Biochemist: The target is a response regulator transcription factor from Oxalobacteraceae, possibly just one domain of it, and the design is a 65-residue minibinder.

Target sequence: MKKIRVLITDDHELFRRALRYLLEADPAIDVIGEASSGQEACDMAKERLAQVVCVDWRMAKMDGIETIQRLITVMPQIKIIALSAGFEHGTEAKMLAAGADIYINKEDVSGKLLPAIHAFFPRRKLVDGVAPHSGVADI

Starting binder: MTEIERKLLEIFNEAREESKGDGLKAAIKFLLRARKWKEEGNVKDEEAFKRVYEEHVEEFMEEAQ

This is the structural model for those sequences.
Amino acid sequence: MKKIRVLITDDHELFRRALRYLLEADPAIDVIGEASSGQEACDMAKERLAQVVCVDWRMAKMDGIETIQRLITVMPQIKIIALSAGFEHGTEAKMLAAGADIYINKEDVSGKLLPAIHAFFPRRKLVDGVAPHSGVADI
Amino acid sequence: MTEIERKLLEIFNEAREESKGDGLKAAIKFLLRARKWKEEGNVKDEEAFKRVYEEHVEEFMEEAQ
């Protein structure tokens, strides 16, 4: 079974550990790496063929908006989940405008992260010769 | 008890209460709130903070299992 390749990007080491714990409990997910900066995230996403990147809004050296824009430039098909550590007016709108596919408050990841990832890759019951390929946009 | 120990225990107890037995949820709440308190300039002894902080995280992560 193909696993969804997920990259965690956050400069908070213990938060990344909690995210990895959450993600690795799901057998459909492969955590392919952890990045602590936007530059590292971009390099690793391309090197390891990430399908989903969780991007922290306020990283120390490169903000989340710049990271999102660079990720889209190097991997246009990547799915981006923007994360933020609190209520900041306008943060969600800015990250979505930069190209993030969804925004999640970090305190809500335990309930919202896995469903969001699976929503990008809905399961299809494929039978040889009856694939939804004809007339269907890619997922 | 040091200021760091007292504050982190306060955050720990709040996170546990709000998470109603969900250890991962509690760990995440604790992690985020403790870091915010540190980033507000309240921590001078970063090694002491890290030690106590990680100890509480481990406790919640054990509960999540």

What does the site look like?

Structural biologist: The target's helices supply Leu14, Phe15, Arg17, Ala18, Tyr21, Leu22, Lys106, Glu107, Val109 and Ser110, and its loops add His12, Arg58, Ala85 and Phe87. The binder meets this partly greasy, partly charged surface with its second and third helices. All structures here are computed, as is every verdict on whether a mutation strengthens, weakens or maintains binding.

Biochemist: In the first trial, does p.Glu54Lys make a worse binder than the starting design?

Structural biologist: No, it is predicted to bind about the same. In the binder's third helix, Glu54 only grazes target Leu14, and lysine does likewise. Such a marginal contact apparently tolerates a charge reversal. The starting design remains the current lead.

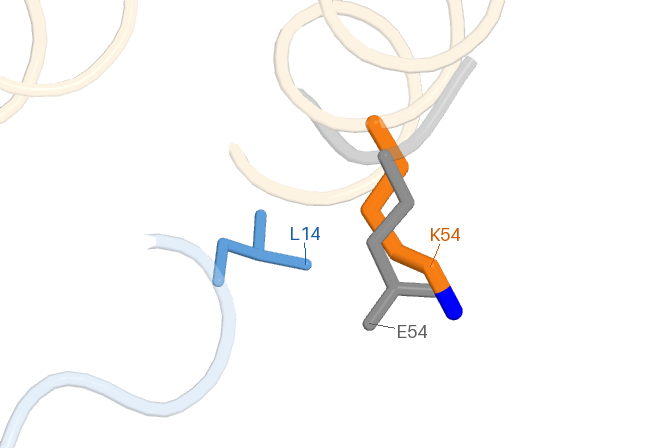
Binder mutation p.Glu54Lys beside target Leu14, with the old side chain gray, the new one orange and target residues blue. Throughout, dashed lines are the polar contacts of just the one model drawn; the text counts only contacts that most of the models share.

Biochemist: Does p.Tyr53Arg, next door, enhance binding?

Structural biologist: No, it reduces predicted binding. Binder Tyr53 hydrogen-bonds to target His12 and leans against Leu14. Arginine keeps the Leu14 contact but drops the bond, perhaps because it can only donate hydrogen bonds. Binder Val57 also leaves Leu14, and binder Ala64 loses its backbone hydrogen bond to target Tyr21. We keep tyrosine.

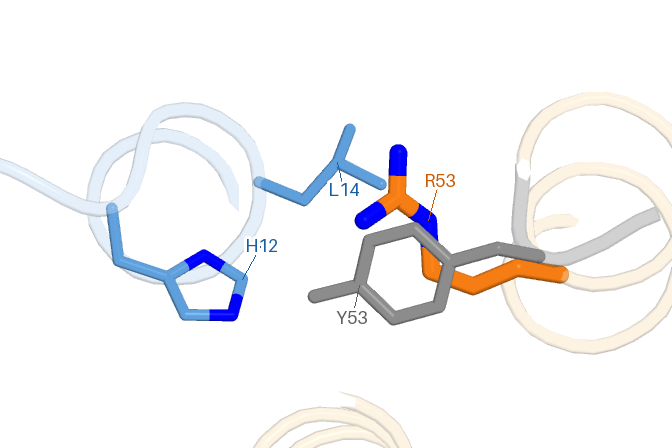
Binder mutation p.Tyr53Arg with target His12 and Leu14.

Biochemist: What would you anticipate from p.Tyr53Glu?

Structural biologist: A predicted improvement. Like tyrosine, glutamate bonds to target His12 and touches Leu14, while binder Glu54 settles against Leu14 and Val57 eases away. Its carboxylate may be a better partner for histidine than a hydroxyl is, though the contacts alone don't establish that. This becomes the current lead.

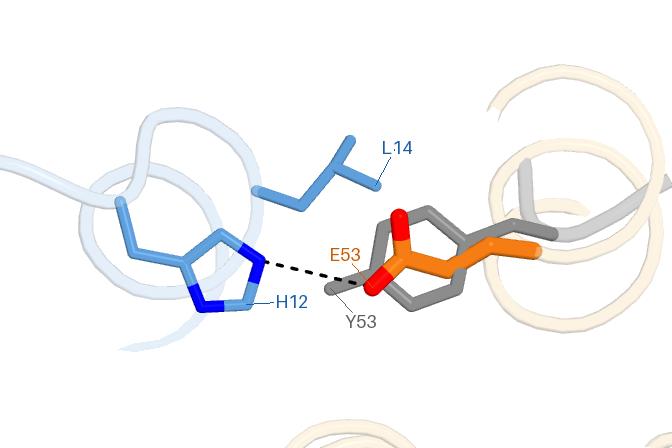
Binder mutation p.Tyr53Glu with target His12 and Leu14.

Biochemist: Should I expect p.Glu53Gly to boost binding?

Structural biologist: No, expect a decline. With no side chain, binder position 53 loses its hold on both His12 and Leu14 of the target. Glycine also tends to destabilize helices, which may add to the cost. Glu53 stays.

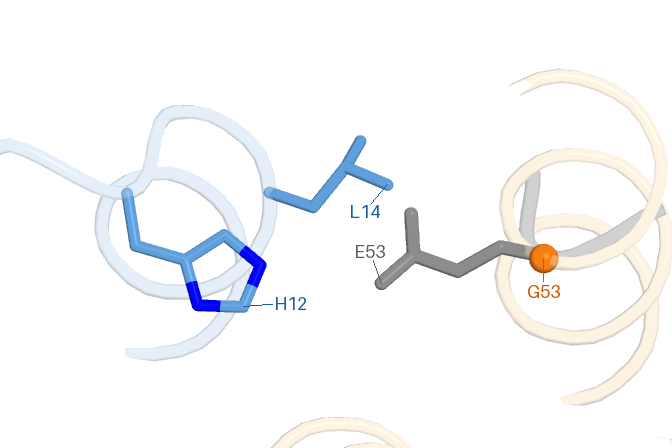
Binder mutation p.Glu53Gly with target His12 and Leu14.

Biochemist: Would you estimate that p.Lys36Arg+p.Glu54Lys improves, impairs or maintains binding?

Structural biologist: It likely maintains it in the model. Lys36, in the binder's second helix, has no lasting contact, whereas arginine reaches target Phe87, a reasonable partner for its flat guanidinium group. Lys54 lies against target Leu14 as glutamate does. The added contact brings no net benefit in this pair, so neither mutation is kept.

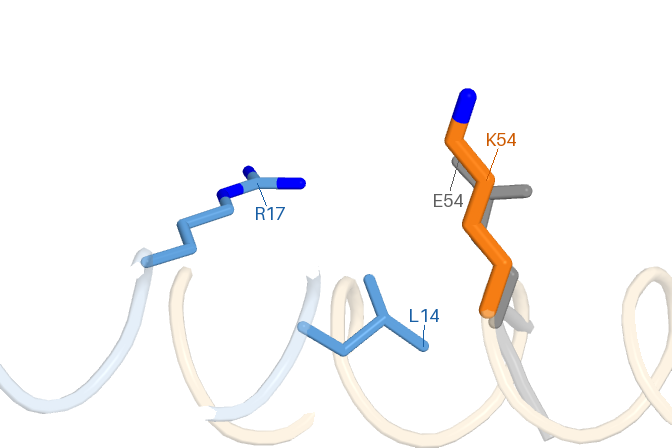
Binder mutation p.Glu54Lys with target Leu14 and Arg17.

Biochemist: Is binding gained or reduced with p.Leu31Tyr+p.Glu39Tyr?

Structural biologist: Greatly reduced, by prediction. Both positions are in the binder's second helix. Leu31 nestles against target His12 and Leu14, while tyrosine touches His12 and Phe15 instead. Glu39 gives up a salt bridge with target Arg58 for a tyrosine contact with Phe87. Binder Ile28 also leaves target Val109, although Val57 regains Leu14. Crowding at 31 or the missing charge pair could be responsible, and this trial cannot separate them. Both mutations are dropped.

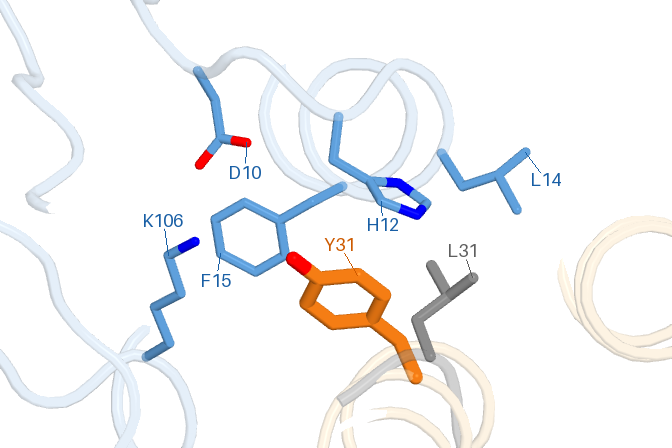
Binder mutation p.Leu31Tyr with target Asp10, His12, Leu14, Phe15 and Lys106.

Biochemist: Is the binder worse after p.Glu53Leu than the current lead?

Structural biologist: Yes, it is predicted to bind worse. Leucine still touches target Leu14 but cannot hydrogen-bond to His12. A new contact between binder Leu32 and target Phe15 doesn't compensate, suggesting that position 53 needs more than hydrophobic packing. We retain glutamate.

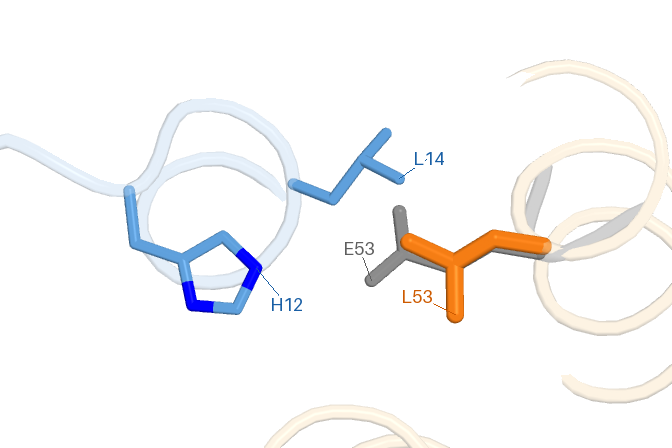
Binder mutation p.Glu53Leu with target His12 and Leu14.

Biochemist: Does the p.Glu53Phe variant enhance binding?

Structural biologist: No, computed binding falls sharply. The ring rests on target Leu14, but the His12 bond disappears, as does the salt bridge from binder Glu58 to target Arg17. Phenylalanine is the original tyrosine minus its hydroxyl, so it plausibly brings the bulk without the polar anchor. The current lead stands.

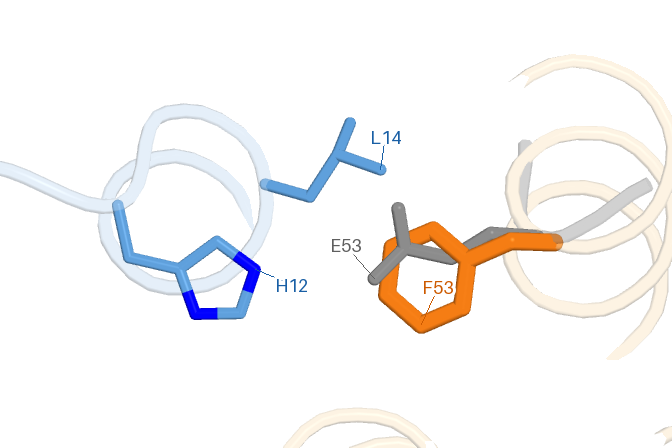
Binder mutation p.Glu53Phe with target His12 and Leu14.

Biochemist: What outcome would you anticipate for p.Lys36Arg+p.Val57Phe?

Structural biologist: An improvement in modelled binding. Val57, in the binder's third helix, hardly reaches target Leu14, whereas phenylalanine spreads across Leu14, Arg17 and Ala18. Arg36 again meets target Phe87. Since Arg36 gave no net gain alongside Lys54, I suspect the ring helps by covering more of the target's helix, but it isn't tested alone. Both mutations join Glu53 in the current lead.

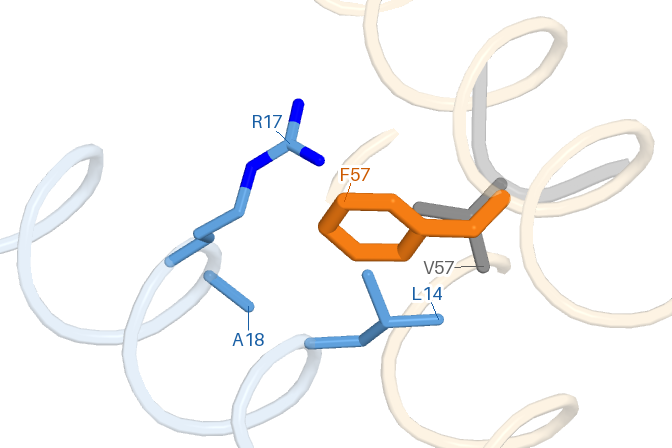
Binder mutation p.Val57Phe with target Leu14, Arg17 and Ala18.

Biochemist: Should I expect a boost from p.Leu24Glu+p.Arg36Gln?

Structural biologist: No, expect binding to weaken. Leu24, in the binder's second helix, fits against target Ala18, Tyr21 and Leu22. Glutamate loses Ala18 and sets a charge against a largely nonpolar patch, which is probably costly. Gln36 also lets go of target Phe87, so the blame may be shared. Neither is adopted.

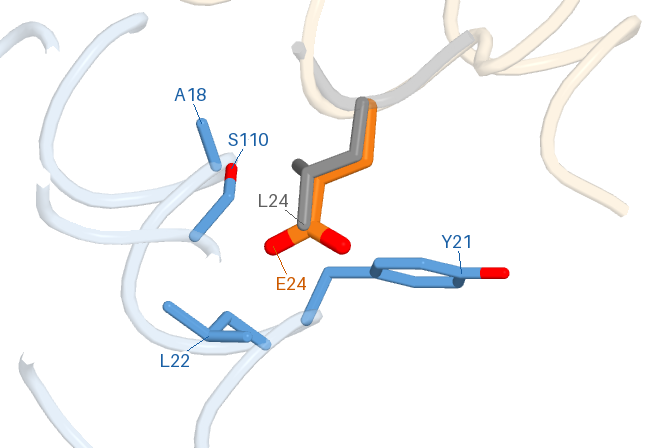
Binder mutation p.Leu24Glu with target Ala18, Tyr21, Leu22 and Ser110.

Biochemist: What is your estimate for p.Lys20Gly?

Structural biologist: The prediction is that it maintains binding. Binder position 20 lies in a loop, and neither residue engages the target consistently, so there seems little to gain or lose. Lysine stays.

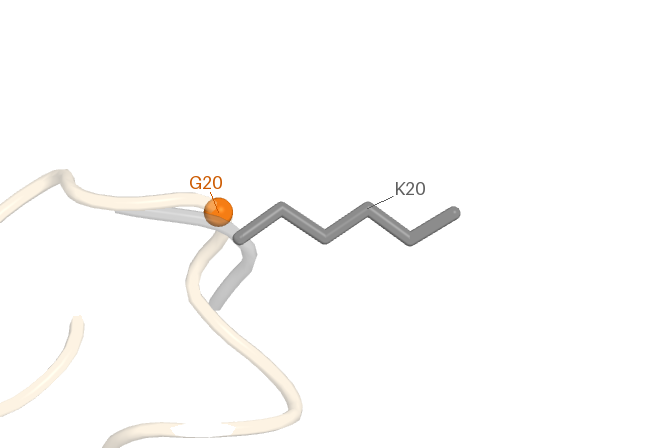
Binder mutation p.Lys20Gly, with no target residue near enough to draw.

Biochemist: Is binding gained or reduced with p.Leu31Trp+p.Phe57Tyr?

Structural biologist: Reduced by a wide margin, computationally. Binder Trp31 touches target His12, Leu14 and Phe15, just as leucine does in the current lead. Tyr57 stays against Leu14 and hydrogen-bonds to its backbone, but gives up Arg17 and Ala18. Elsewhere, binder Ile28, Lys29 and Leu32 pick up target Ala18, Glu107 and Ala85, respectively, while Glu53 loses its His12 bond and Glu54 leaves Leu14. The extra bulk may shift the binder, though I can't assign that to either mutation. Both are discarded.

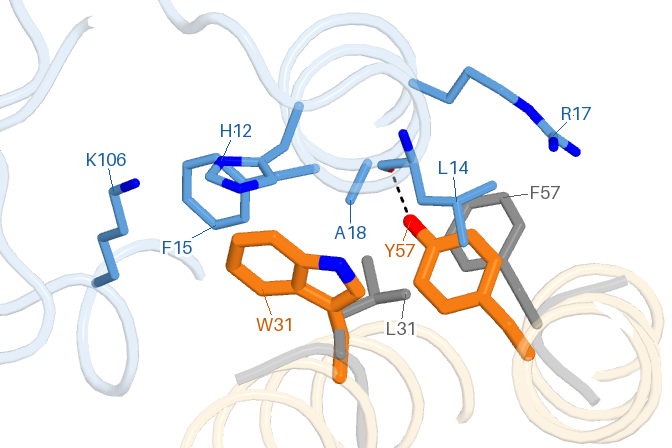
Binder mutations p.Leu31Trp+p.Phe57Tyr with target His12, Leu14, Phe15, Arg17, Ala18 and Lys106.

Biochemist: Does p.Glu53Trp leave us with a worse binder than the current lead?

Structural biologist: Yes, far worse in the predictions. Tryptophan touches target Leu14 without bonding to His12. Along the same binder helix, Glu54 leaves Leu14, Glu58 loses target Arg17, and Ala64 loses its backbone bond to target Tyr21. Binder Arg35 gains a salt bridge with target Asp11, but the large ring seems to unseat the third helix. Glu53 is retained.

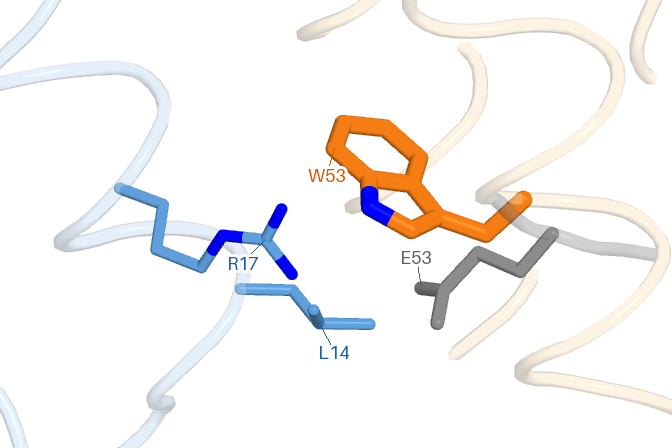
Binder mutation p.Glu53Trp with target Leu14 and Arg17, the old binder superposed on the new pose.

Biochemist: Does p.Arg33Tyr enhance binding?

Structural biologist: No, predicted binding is essentially unaltered. Arg33, in the binder's second helix, now only brushes target Glu107. Tyrosine hydrogen-bonds to Glu107 and lies against both it and Phe87. Binder Lys29 also gains a salt bridge with Glu107, and Leu24 reaches target Ser110. The contacts don't explain why all this brings no benefit. We keep arginine.

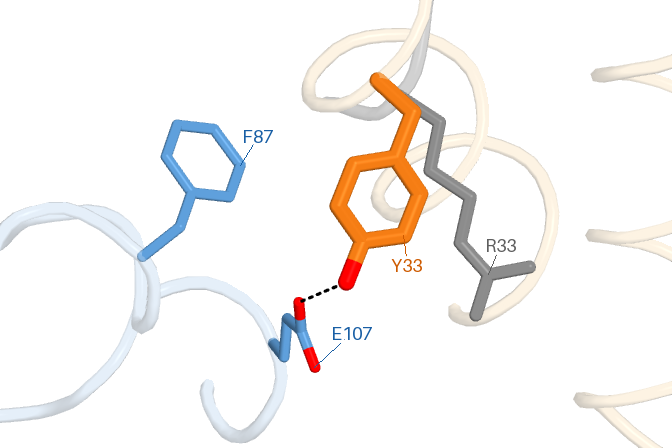
Binder mutation p.Arg33Tyr with target Phe87 and Glu107.

Biochemist: And what would you anticipate from p.Gly41Thr+p.Ala48Glu?

Structural biologist: Essentially no change in computed binding. Binder position 41 is in a loop and 48 is in the third helix. Neither holds on to the target before or after, which probably explains the indifference. The current lead is unchanged.

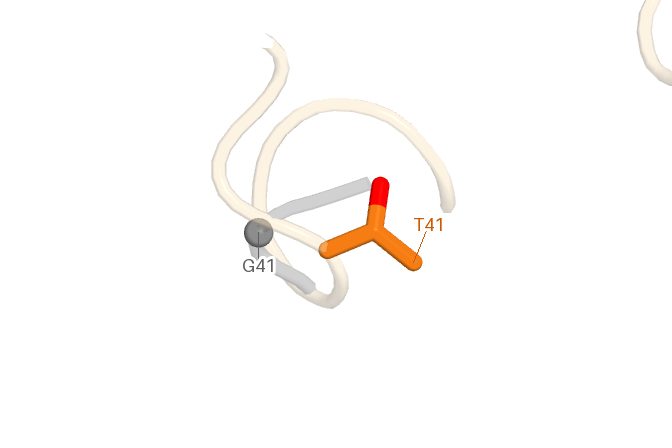
Binder mutation p.Gly41Thr, with no target residue near enough to draw.

Biochemist: Should I expect p.Arg36Glu+p.Glu53Arg to boost binding?

Structural biologist: No, a decline is expected. Binder Glu36 loses target Phe87, and Arg53 again touches Leu14 without bonding to His12. Binder Arg35 loses its own His12 bond and Glu54 leaves Leu14, although Lys29 pairs with target Glu107. Arginine at 53 also fares poorly as a single mutation, so it probably contributes here, while the cost of Glu36 is unresolved. Neither is kept.

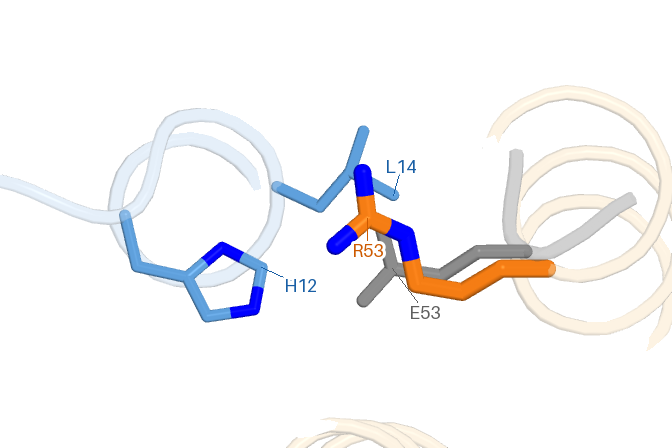
Binder mutation p.Glu53Arg with target His12 and Leu14.

Biochemist: Which design comes out best overall?

Structural biologist: The one carrying p.Lys36Arg+p.Tyr53Glu+p.Val57Phe. It is predicted to bind far better than the starting design, with a confidently modelled interface.

Final binder: MTEIERKLLEIFNEAREESKGDGLKAAIKFLLRARRWKEEGNVKDEEAFKRVEEEHFEEFMEEAQ

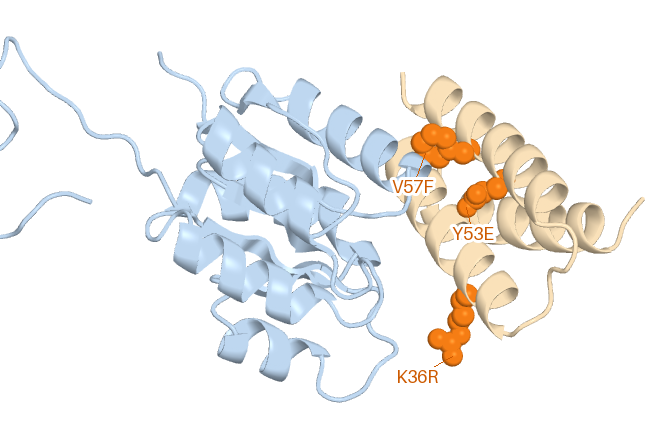
The final complex, with the target pale blue, the binder pale orange and side chains that differ from the start as orange spheres.

Biochemist: So what does this target want from a binder?

Structural biologist: The predictions favor hydrophobic coverage of the target helix running through Leu14 and Tyr21, flanked by polar anchors. The clearest preference is at binder position 53, for a side chain that hydrogen-bonds to target His12 while touching Leu14. Glutamate does best and tyrosine also makes the bond, while glycine, leucine, arginine, phenylalanine and tryptophan all miss it.

The favored nonpolar residues are Phe57 across target Leu14, Arg17 and Ala18, Leu31 against His12, Leu14 and Phe15, and Leu24 against Ala18, Tyr21 and Leu22, though that evidence comes from paired mutations. Binder Ile28, Leu32, Met61 and Ala64 extend the contact surface but are not varied.

Around them, binder Arg35 bonds to target His12, Arg36 rests on Phe87, Glu39 pairs with Arg58, and Glu54 and Glu58 pair with Arg17. Position 54 tolerates lysine in the earlier designs, and the changes at 20, 33, 41 and 48 make little predicted difference.

Above all, the predictions favor keeping the His12 bond and avoiding purely hydrophobic or oversized residues at 53. More tentatively, they argue against aromatic bulk at 31, a negative charge at 24 and an added hydroxyl at 57.